# Designing an antibody Fv against UPF0250 protein BJN45_02125

The target was the bacterial UPF0250 protein BJN45_02125: MASYKDTLLEFPCDFPLKIMGKAHDELAQVVLTIVTRHAPDFDGASMEMRASSGGNYLSLTCTVVATSKPQLDALYTDLTAHPLVKVVL

The starting Fv, with each chain numbered sequentially, was: VH: QVQLVQSGAEVKKPGASVKVSCKASGYTFTRSFINWVRQAPGQGLEWMGEIFAEYGVPYYDEKFQGRVTMTRDTSISTAYMELSRLRSDDTAVYYCARDDYDSGSGFDYWGQGTTVTVSS VL: DIQMTQSPSFLSASVGDRVTITCRASQSIGSNLAWYQQKPEKAPKRLIYKGKYLDSGVPSRFSGSGSGTEFTLTISSLQPEDFATYYCQQDLTKVITFGQGTKLEIK

Modelled complex:
């Protein structure tokens, strides 16, 4: 369950999305494309990327300016539907 | 040492449900996905789904959507797979397998398997 | 979903032979492939991860190669204990898929 659904948020706010998937060259671009669709002001250069110690997984953090709960809902739905995205936190 | 120990064999009638447990030890359970794979007699490996142990969020193969439920209890490092509305072609050995966040591709440790026989 | 196709499905060979099993993905999986050995009445055992790295305790006669869509498992000199069924598996996507298996018999 996405943590924002249990929290009172005041919009607009900076909202950190954490995305996990298997290491793959295209994962960052896939995530960036989906995030930018729902948050057009997101700066791709600000995306943080961290590999697991064994290199099996990639964790991406995108801090977006969230403007509404429906925006976050749509963002989470599109991210979790993508085959390369295993977990969205 | 990493170990996955499954519950014992089950004999069920068509229409019943079965719940298989998988107890993990020797590693940090919450840093893994637990996958469930079955194998009918003489057949290959069929992936059923996975659960991320930390958050308890499952993902199921579409063939089992609506019949399978995967859960876990982090307090006892145990994953569960429940399959409902059993039919004879659900007769198989059911395995749990670990996808560890740090340990490369695929499943590095497997449970011993649980034989489920569905007979009328 | 990514379909994994193994060839051959069945293989008979003599001790000492070089054996090659192939696995083809329906789309690129990079190096997100594992190979398993399964003996009768036993759980599968991972042999190779990331397409080419040997798991701990796996004999050096086993090797893996390939990336993208085509992968091979090679046994350089077949031993009697290598009688088993071999599976490939992709784990790039959230839907995990296995090849149909290759049953290897020692002649």

All structures and binding changes described here were predicted by computer, and none was measured.

## The surface around target Lys86 and Val87

The first step was heavy Phe33→Tyr in CDR-H1, where the phenylalanine ring lay against target Tyr57, Lys86 and Val87. Think of this replacement as a downgrade to predicted binding; the starting design remained the current lead. The tyrosine still met Tyr57 and Lys86 but lost Val87, suggesting that a polar hydroxyl kept the ring from settling against that nonpolar side chain.

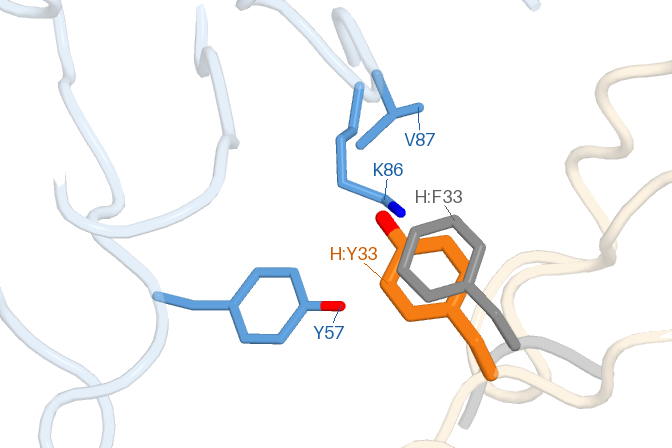
Heavy Phe33→Tyr, with the old side chain in gray, the new one in orange, and target Tyr57, Lys86 and Val87 in blue. Only one of the repeated predictions is pictured each time, with dashes for its possible hydrogen bonds; the text goes by what most predictions agree on, which may be fewer bonds.

Next came light Lys94→Leu in CDR-L3. The lysine side chain hydrogen-bonded to the backbone of target Thr80 and Val85 and rested on target Lys86, while its own backbone bonded to that of target Pro83. Scoring placed the replacement far below the current lead in predicted binding. Leucine kept the Pro83 and Lys86 contacts but had no amino group to offer Thr80 and Val85, which probably explained the drop. The salt bridge from heavy Asp99 to target Lys22 also disappeared.

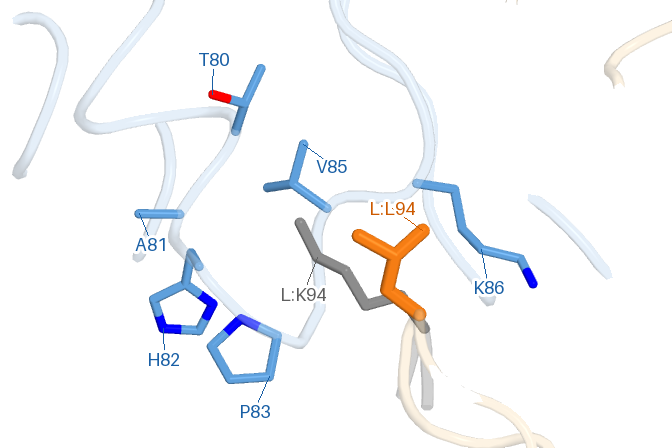
Light Lys94→Leu beside target Thr80, Pro83, Val85 and Lys86.

The third step combined heavy Phe52→Tyr/light Gly30→Ser. The phenylalanine, in CDR-H2, sat against target Met20 and Val87, whereas the glycine, in CDR-L1, had no stable partner on the target. Introducing the pair increased predicted affinity, and this variant became the current lead. Tyrosine preserved both ring contacts, and serine grazed target His24. These small differences did not clearly explain the gain, and neither replacement could be credited alone.

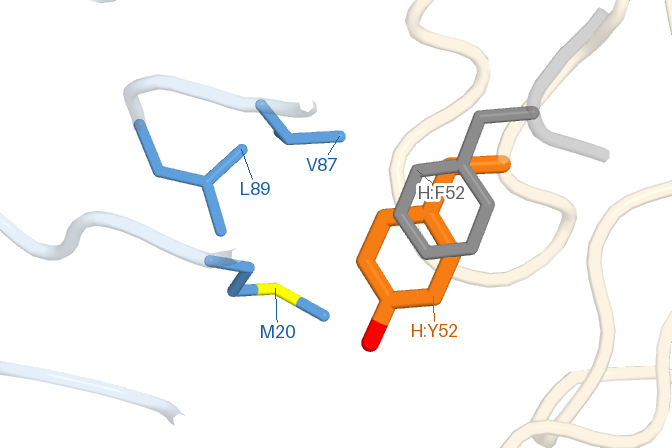
Heavy Phe52→Tyr with target Met20, Val87 and Leu89.

Light Lys94→Leu was then tried in this new background, where the lysine still engaged target Thr80, Pro83, Val85 and Lys86. It amounted to a large downgrade in predicted binding and was dropped. The variant could not be placed reliably on the target, so its contacts were unknown, though the missing amino group was again a plausible cause.

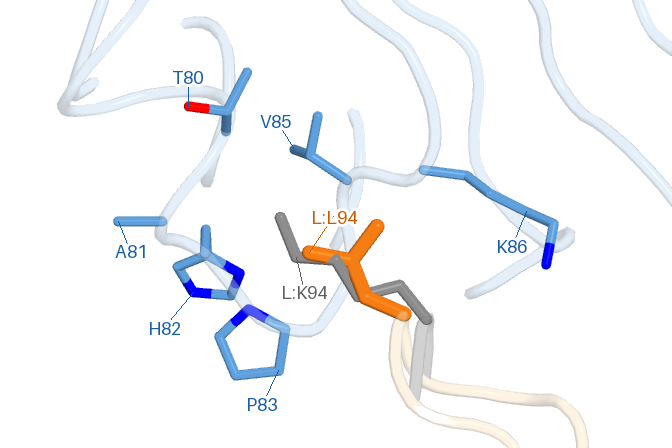
Light Lys94→Leu near target Thr80, His82, Pro83, Val85 and Lys86.

## CDR-H3 and its surroundings

The fifth step was heavy Phe33→Asn/heavy Asp102→Leu. Phe33 contacted target Tyr57, Lys86 and Val87, and Asp102, in CDR-H3, shared a backbone hydrogen bond with target Gly54. In computed binding, the pair fell far below the current lead, which was kept.

Asn33 made no lasting target contact, and the Leu102 backbone bonded to target Asn56. Salt bridges from heavy Glu50 to target Lys86 and from heavy Asp99 to target Lys22 were lost, although Lys22 gained hydrogen bonds elsewhere. Removing the ring may have loosened this region, but the two replacements' effects could not be separated.

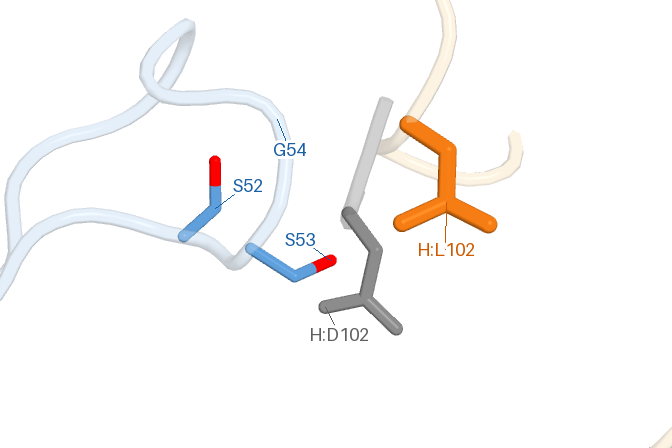
Heavy Asp102→Leu beside target Ser52, Ser53 and Gly54.

Heavy Asp99→Thr/heavy Gly106→Asn followed, both in CDR-H3. Asp99 formed a salt bridge with target Lys22 and both hydrogen-bonded to and leaned on target Tyr57; Gly106 had no consistent contact. Think of this pair as a large downgrade to modelled binding, and it was not retained. Thr99 only brushed Tyr57, and Asn106 only brushed Lys22 and Tyr57. Heavy Phe33 also lost its hold on Tyr57. The likeliest cause was the removal of a negative charge beside a target lysine, though Asn106 may have contributed.

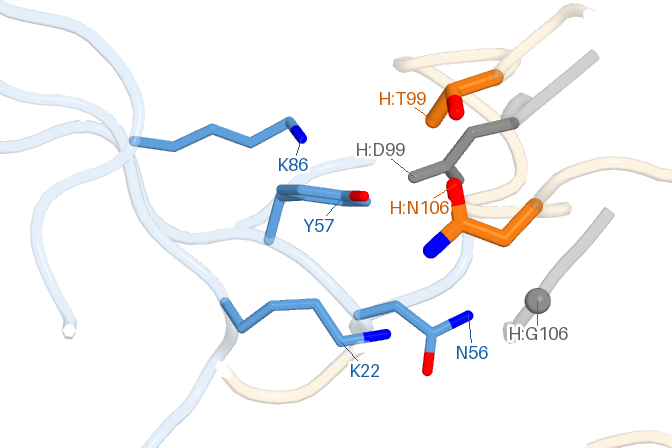
Heavy Asp99→Thr/heavy Gly106→Asn with target Lys22, Asn56, Tyr57 and Lys86.

The seventh step, heavy Ser103→Thr, altered a CDR-H3 residue in faint contact with target Gly54. Scoring put its predicted binding above that of the current lead, so it was carried forward. Threonine nestled against Gly54, probably because its extra methyl group suited the backbone that a glycine leaves exposed.

The surrounding loop changed too. Heavy Asp99 gained a salt bridge to target Lys86, and the heavy Asp102 backbone gained hydrogen bonds to target Ser52 and Asn56, while heavy Gly104 gave up its bond to Asn56. The branched side chain may have steadied a favorable loop shape.

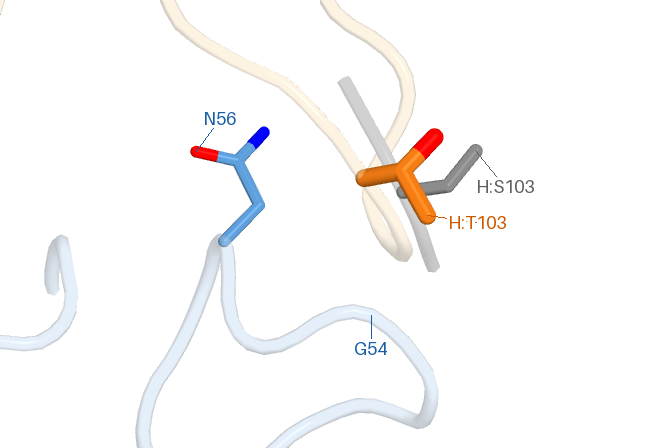
Heavy Ser103→Thr next to target Gly54 and Asn56.

Then came heavy Thr103→Leu/light Leu92→His. The threonine rested on target Gly54, and the CDR-L3 leucine on target His24 and Leu84. Introducing both decreased predicted affinity, leaving the current lead in place. Heavy Leu103 merely skimmed target Asn56, and light His92 kept His24 but lost Leu84. The bridge from heavy Asp99 to target Lys86 went as well. Poorer packing at either site could have been responsible.

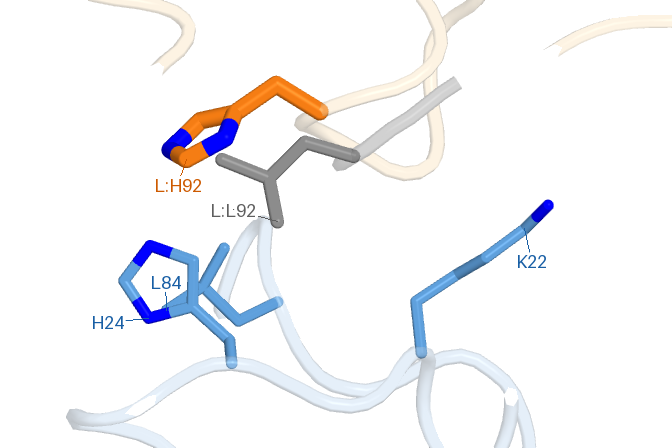
Light Leu92→His with target Lys22, His24 and Leu84.

## CDR-L3 and the neighboring heavy loops

The ninth step returned to light Lys94→Leu, now with heavy Thr103 present. The lysine bonded to the backbone of target Thr80, Pro83 and Val85 and also lay against Pro83. The replacement was a downgrade to predicted binding and was set aside. Leucine retained the backbone bond to Pro83 and touched target Lys86, but the side-chain hydrogen bonds vanished, as did the bridge from heavy Asp99 to Lys86. The penalty was milder than before, yet every background pointed to a need for the lysine's charged tip.

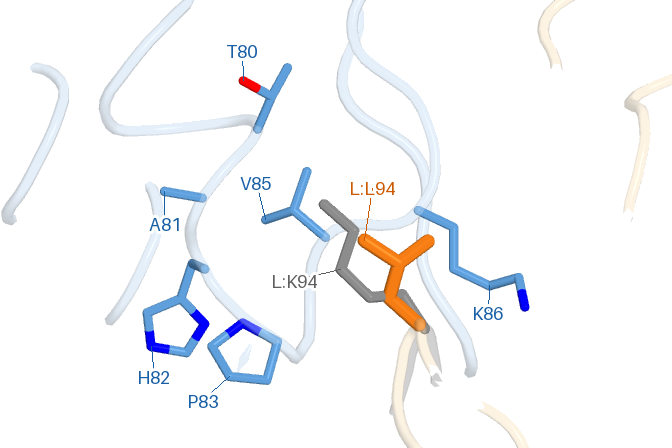
Light Lys94→Leu among target Thr80, Ala81, Pro83, Val85 and Lys86.

Heavy Val57→Leu changed a CDR-H2 residue that lightly touched target Met1 and Leu89. Its computed binding was about level with the current lead, so valine stayed. Leucine made similarly faint contact with target Val87 and Leu89, suggesting that this position was too peripheral for a little extra bulk to matter.

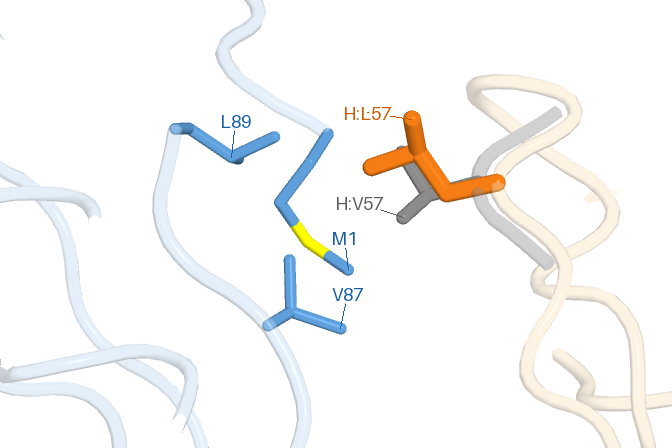
Heavy Val57→Leu near target Met1, Val87 and Leu89.

The eleventh step paired heavy Thr103→Gln/light Asp91→Lys. Thr103 sat on target Gly54, while Asp91, in CDR-L3, pressed against target Lys22 and formed a salt bridge with it. Introducing these replacements sharply decreased expected affinity, and neither was kept.

Light Lys91 hydrogen-bonded to target Tyr57 but brought a positive charge close to target Lys22 and Lys86, and heavy Asp99 lost its bridges to both. Heavy Gln103 bonded to target Asn56 through its backbone. Charge repulsion was the most plausible explanation, although this step did not isolate it.

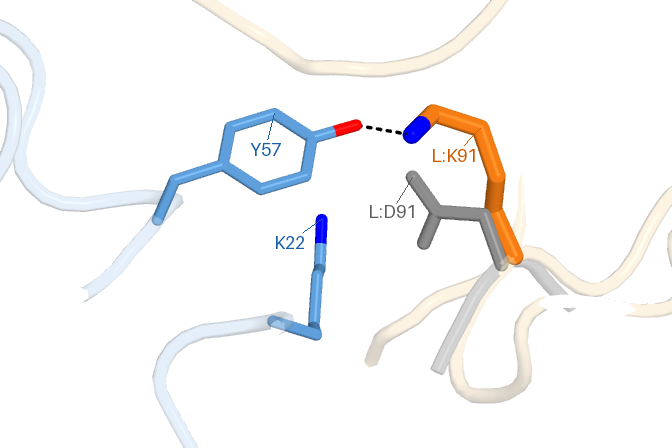
Light Asp91→Lys beside target Lys22 and Tyr57.

Light Ile96→Gln involved a CDR-L3 residue that only just reached target Lys86. Think of it as roughly neutral for predicted binding; the current lead was unchanged. Glutamine touched Lys86 just as lightly, which may be why a polar side chain was tolerated. Elsewhere, heavy Asp102 gained a hydrogen bond to the target Ser53 backbone, while heavy Thr103 lost its packing against target Gly54.

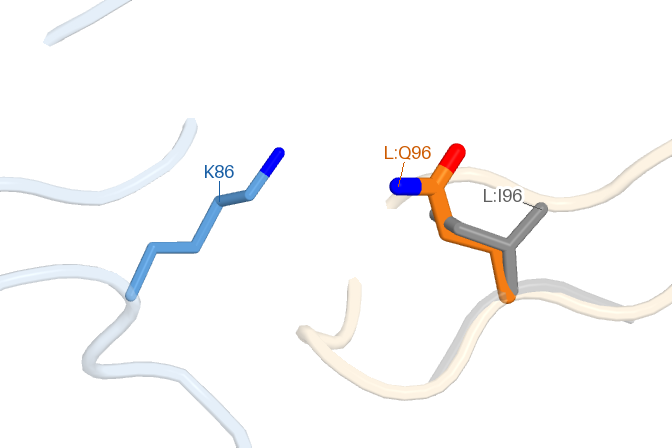
Light Ile96→Gln with target Lys86.

The thirteenth step was light Leu92→Asp/light Lys94→Asp. The leucine covered target His24 and Leu84, and the lysine held the backbone of target Thr80, Pro83 and Val85. Scoring placed the pair far below the current lead in predicted binding, and it was discarded. No dependable bound structure emerged. On chemical grounds, aspartate would be a poor partner both for nonpolar Leu84 and for backbone carbonyls, which need a hydrogen-bond donor.

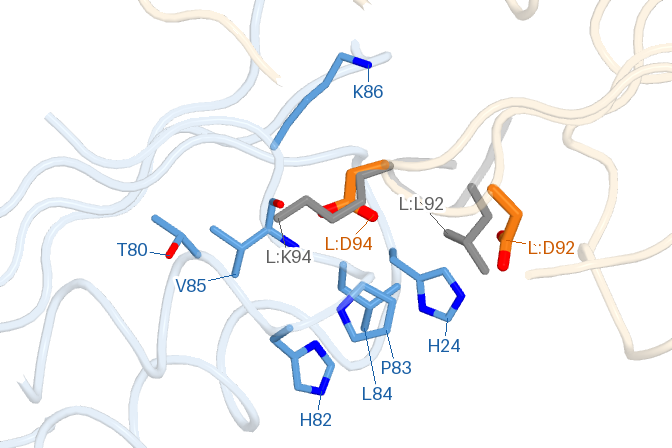
Light Leu92→Asp/light Lys94→Asp with target His24, Thr80, Pro83, Leu84 and Val85.

Heavy Asp102→His/light Lys94→Glu came next. Asp102 hydrogen-bonded to target Ser53 through its side chain and to target Ser52, Gly54, Gly55 and Asn56 through its backbone; Lys94 held the target backbone as before. Introducing the pair greatly decreased predicted affinity, so the current lead stood. The bound arrangement was too uncertain to interpret. Glutamate presumably could not replace lysine as a donor, and histidine may also have disturbed CDR-H3.

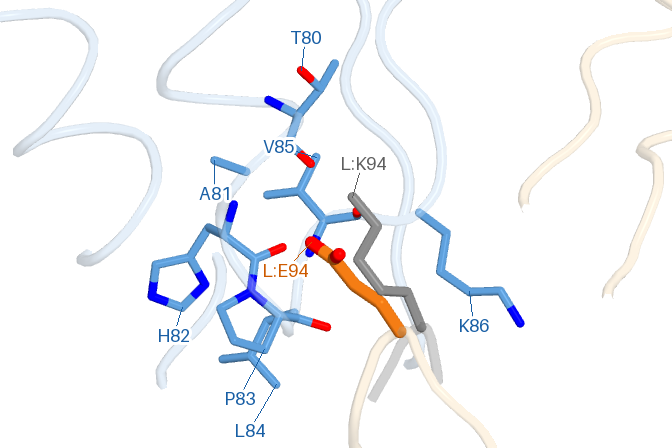
Light Lys94→Glu, overlaid on the earlier design's pose, with target Thr80, Pro83, Val85 and Lys86.

## The heavy-chain side of the interface

The fifteenth step made the single replacement heavy Asp102→Tyr, at the residue that bonded along the target loop from Ser52 to Asn56. This was a large downgrade to computed binding and was not adopted. Tyrosine kept only a backbone bond to Asn56, and heavy Asp99 lost its bridge to target Lys22, its bond to Asn56 and its packing against target Tyr57. The bulky ring probably could not support the loop shape that the short, polar aspartate allowed.

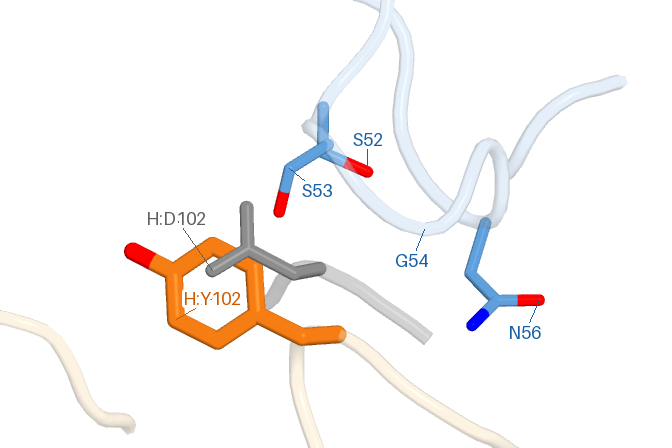
Heavy Asp102→Tyr alongside target Ser52, Ser53, Gly54 and Asn56.

Heavy Tyr55→Phe removed the hydroxyl from a CDR-H2 ring that lay on target Leu89. Scoring left predicted binding about level with the current lead, and tyrosine was retained. Phenylalanine made the same contact, implying that the hydroxyl added little to what the ring supplied.

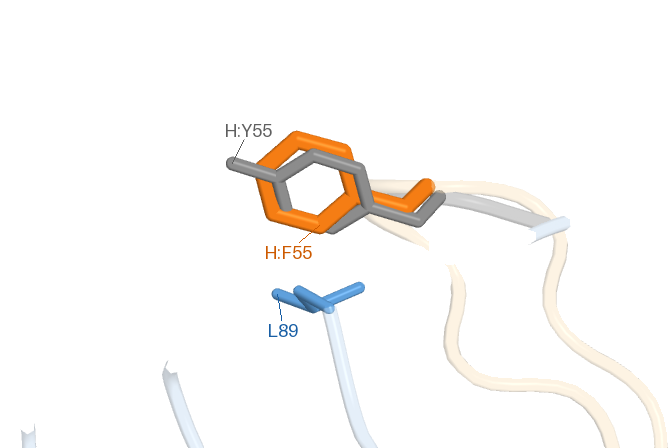
Heavy Tyr55→Phe against target Leu89.

Heavy Asp99→Ser changed a residue that by now bridged target Lys22 and Lys86, hydrogen-bonded to target Asn56 and Tyr57, and leaned on Tyr57. Introducing serine greatly decreased predicted affinity, and the aspartate stayed. Only a glancing contact with Tyr57 remained, and heavy Tyr101 and Asp102 lost their backbone bonds to target Ser52. As with threonine earlier, a neutral hydroxyl apparently could not stand in for a carboxylate between the target lysines.

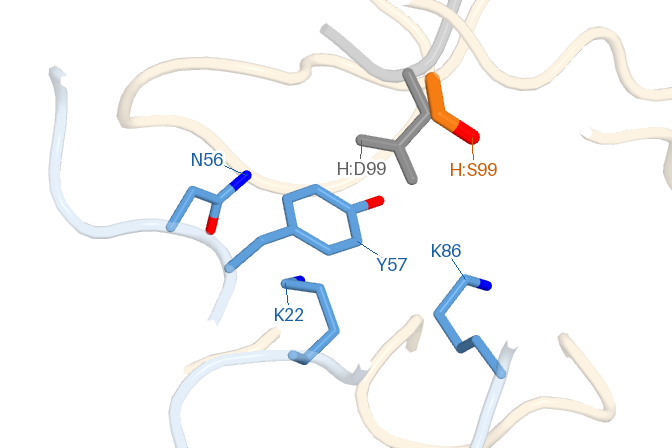
Heavy Asp99→Ser with target Lys22, Asn56, Tyr57 and Lys86.

## The whole interface

The best design carried heavy Phe52→Tyr/heavy Ser103→Thr/light Gly30→Ser. It was predicted to bind far better than the starting Fv, and its interface was modelled with confidence.

Its sequence was: VH: QVQLVQSGAEVKKPGASVKVSCKASGYTFTRSFINWVRQAPGQGLEWMGEIYAEYGVPYYDEKFQGRVTMTRDTSISTAYMELSRLRSDDTAVYYCARDDYDTGSGFDYWGQGTTVTVSS VL: DIQMTQSPSFLSASVGDRVTITCRASQSISSNLAWYQQKPEKAPKRLIYKGKYLDSGVPSRFSGSGSGTEFTLTISSLQPEDFATYYCQQDLTKVITFGQGTKLEIK

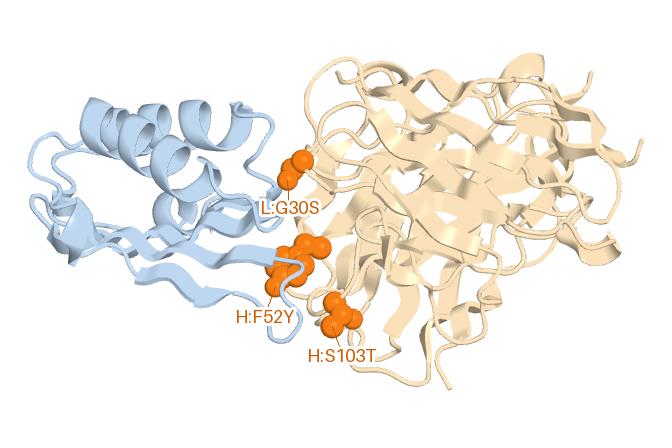
The final complex, with the target in pale blue, the binder in pale orange, and side chains that differ from the start as orange spheres.

The predictions favored acidic side chains facing target Lys22 and Lys86. The clearest case was heavy Asp99, supported by light Asp91 and heavy Glu50, although Glu50 was never varied. They also favored lysine at light 94 to donate hydrogen bonds to the target backbone, and compact polar residues, heavy Asp102 and Thr103, along the target loop from Ser52 to Asn56.

Around these polar anchors, the favored design used aromatic rings at heavy 33, 52 and 55, the untested heavy Tyr101, and a nonpolar leucine at light 92. Heavy 33 preferred phenylalanine to tyrosine, whereas heavy 55 accepted either, and heavy 57 and light 96 each tolerated the replacement tried. The predictions argued against neutralizing heavy Asp99, putting a bulky residue at heavy 102, placing positive charge beside the target lysines, or exchanging light Lys94 for a nonpolar or acidic residue.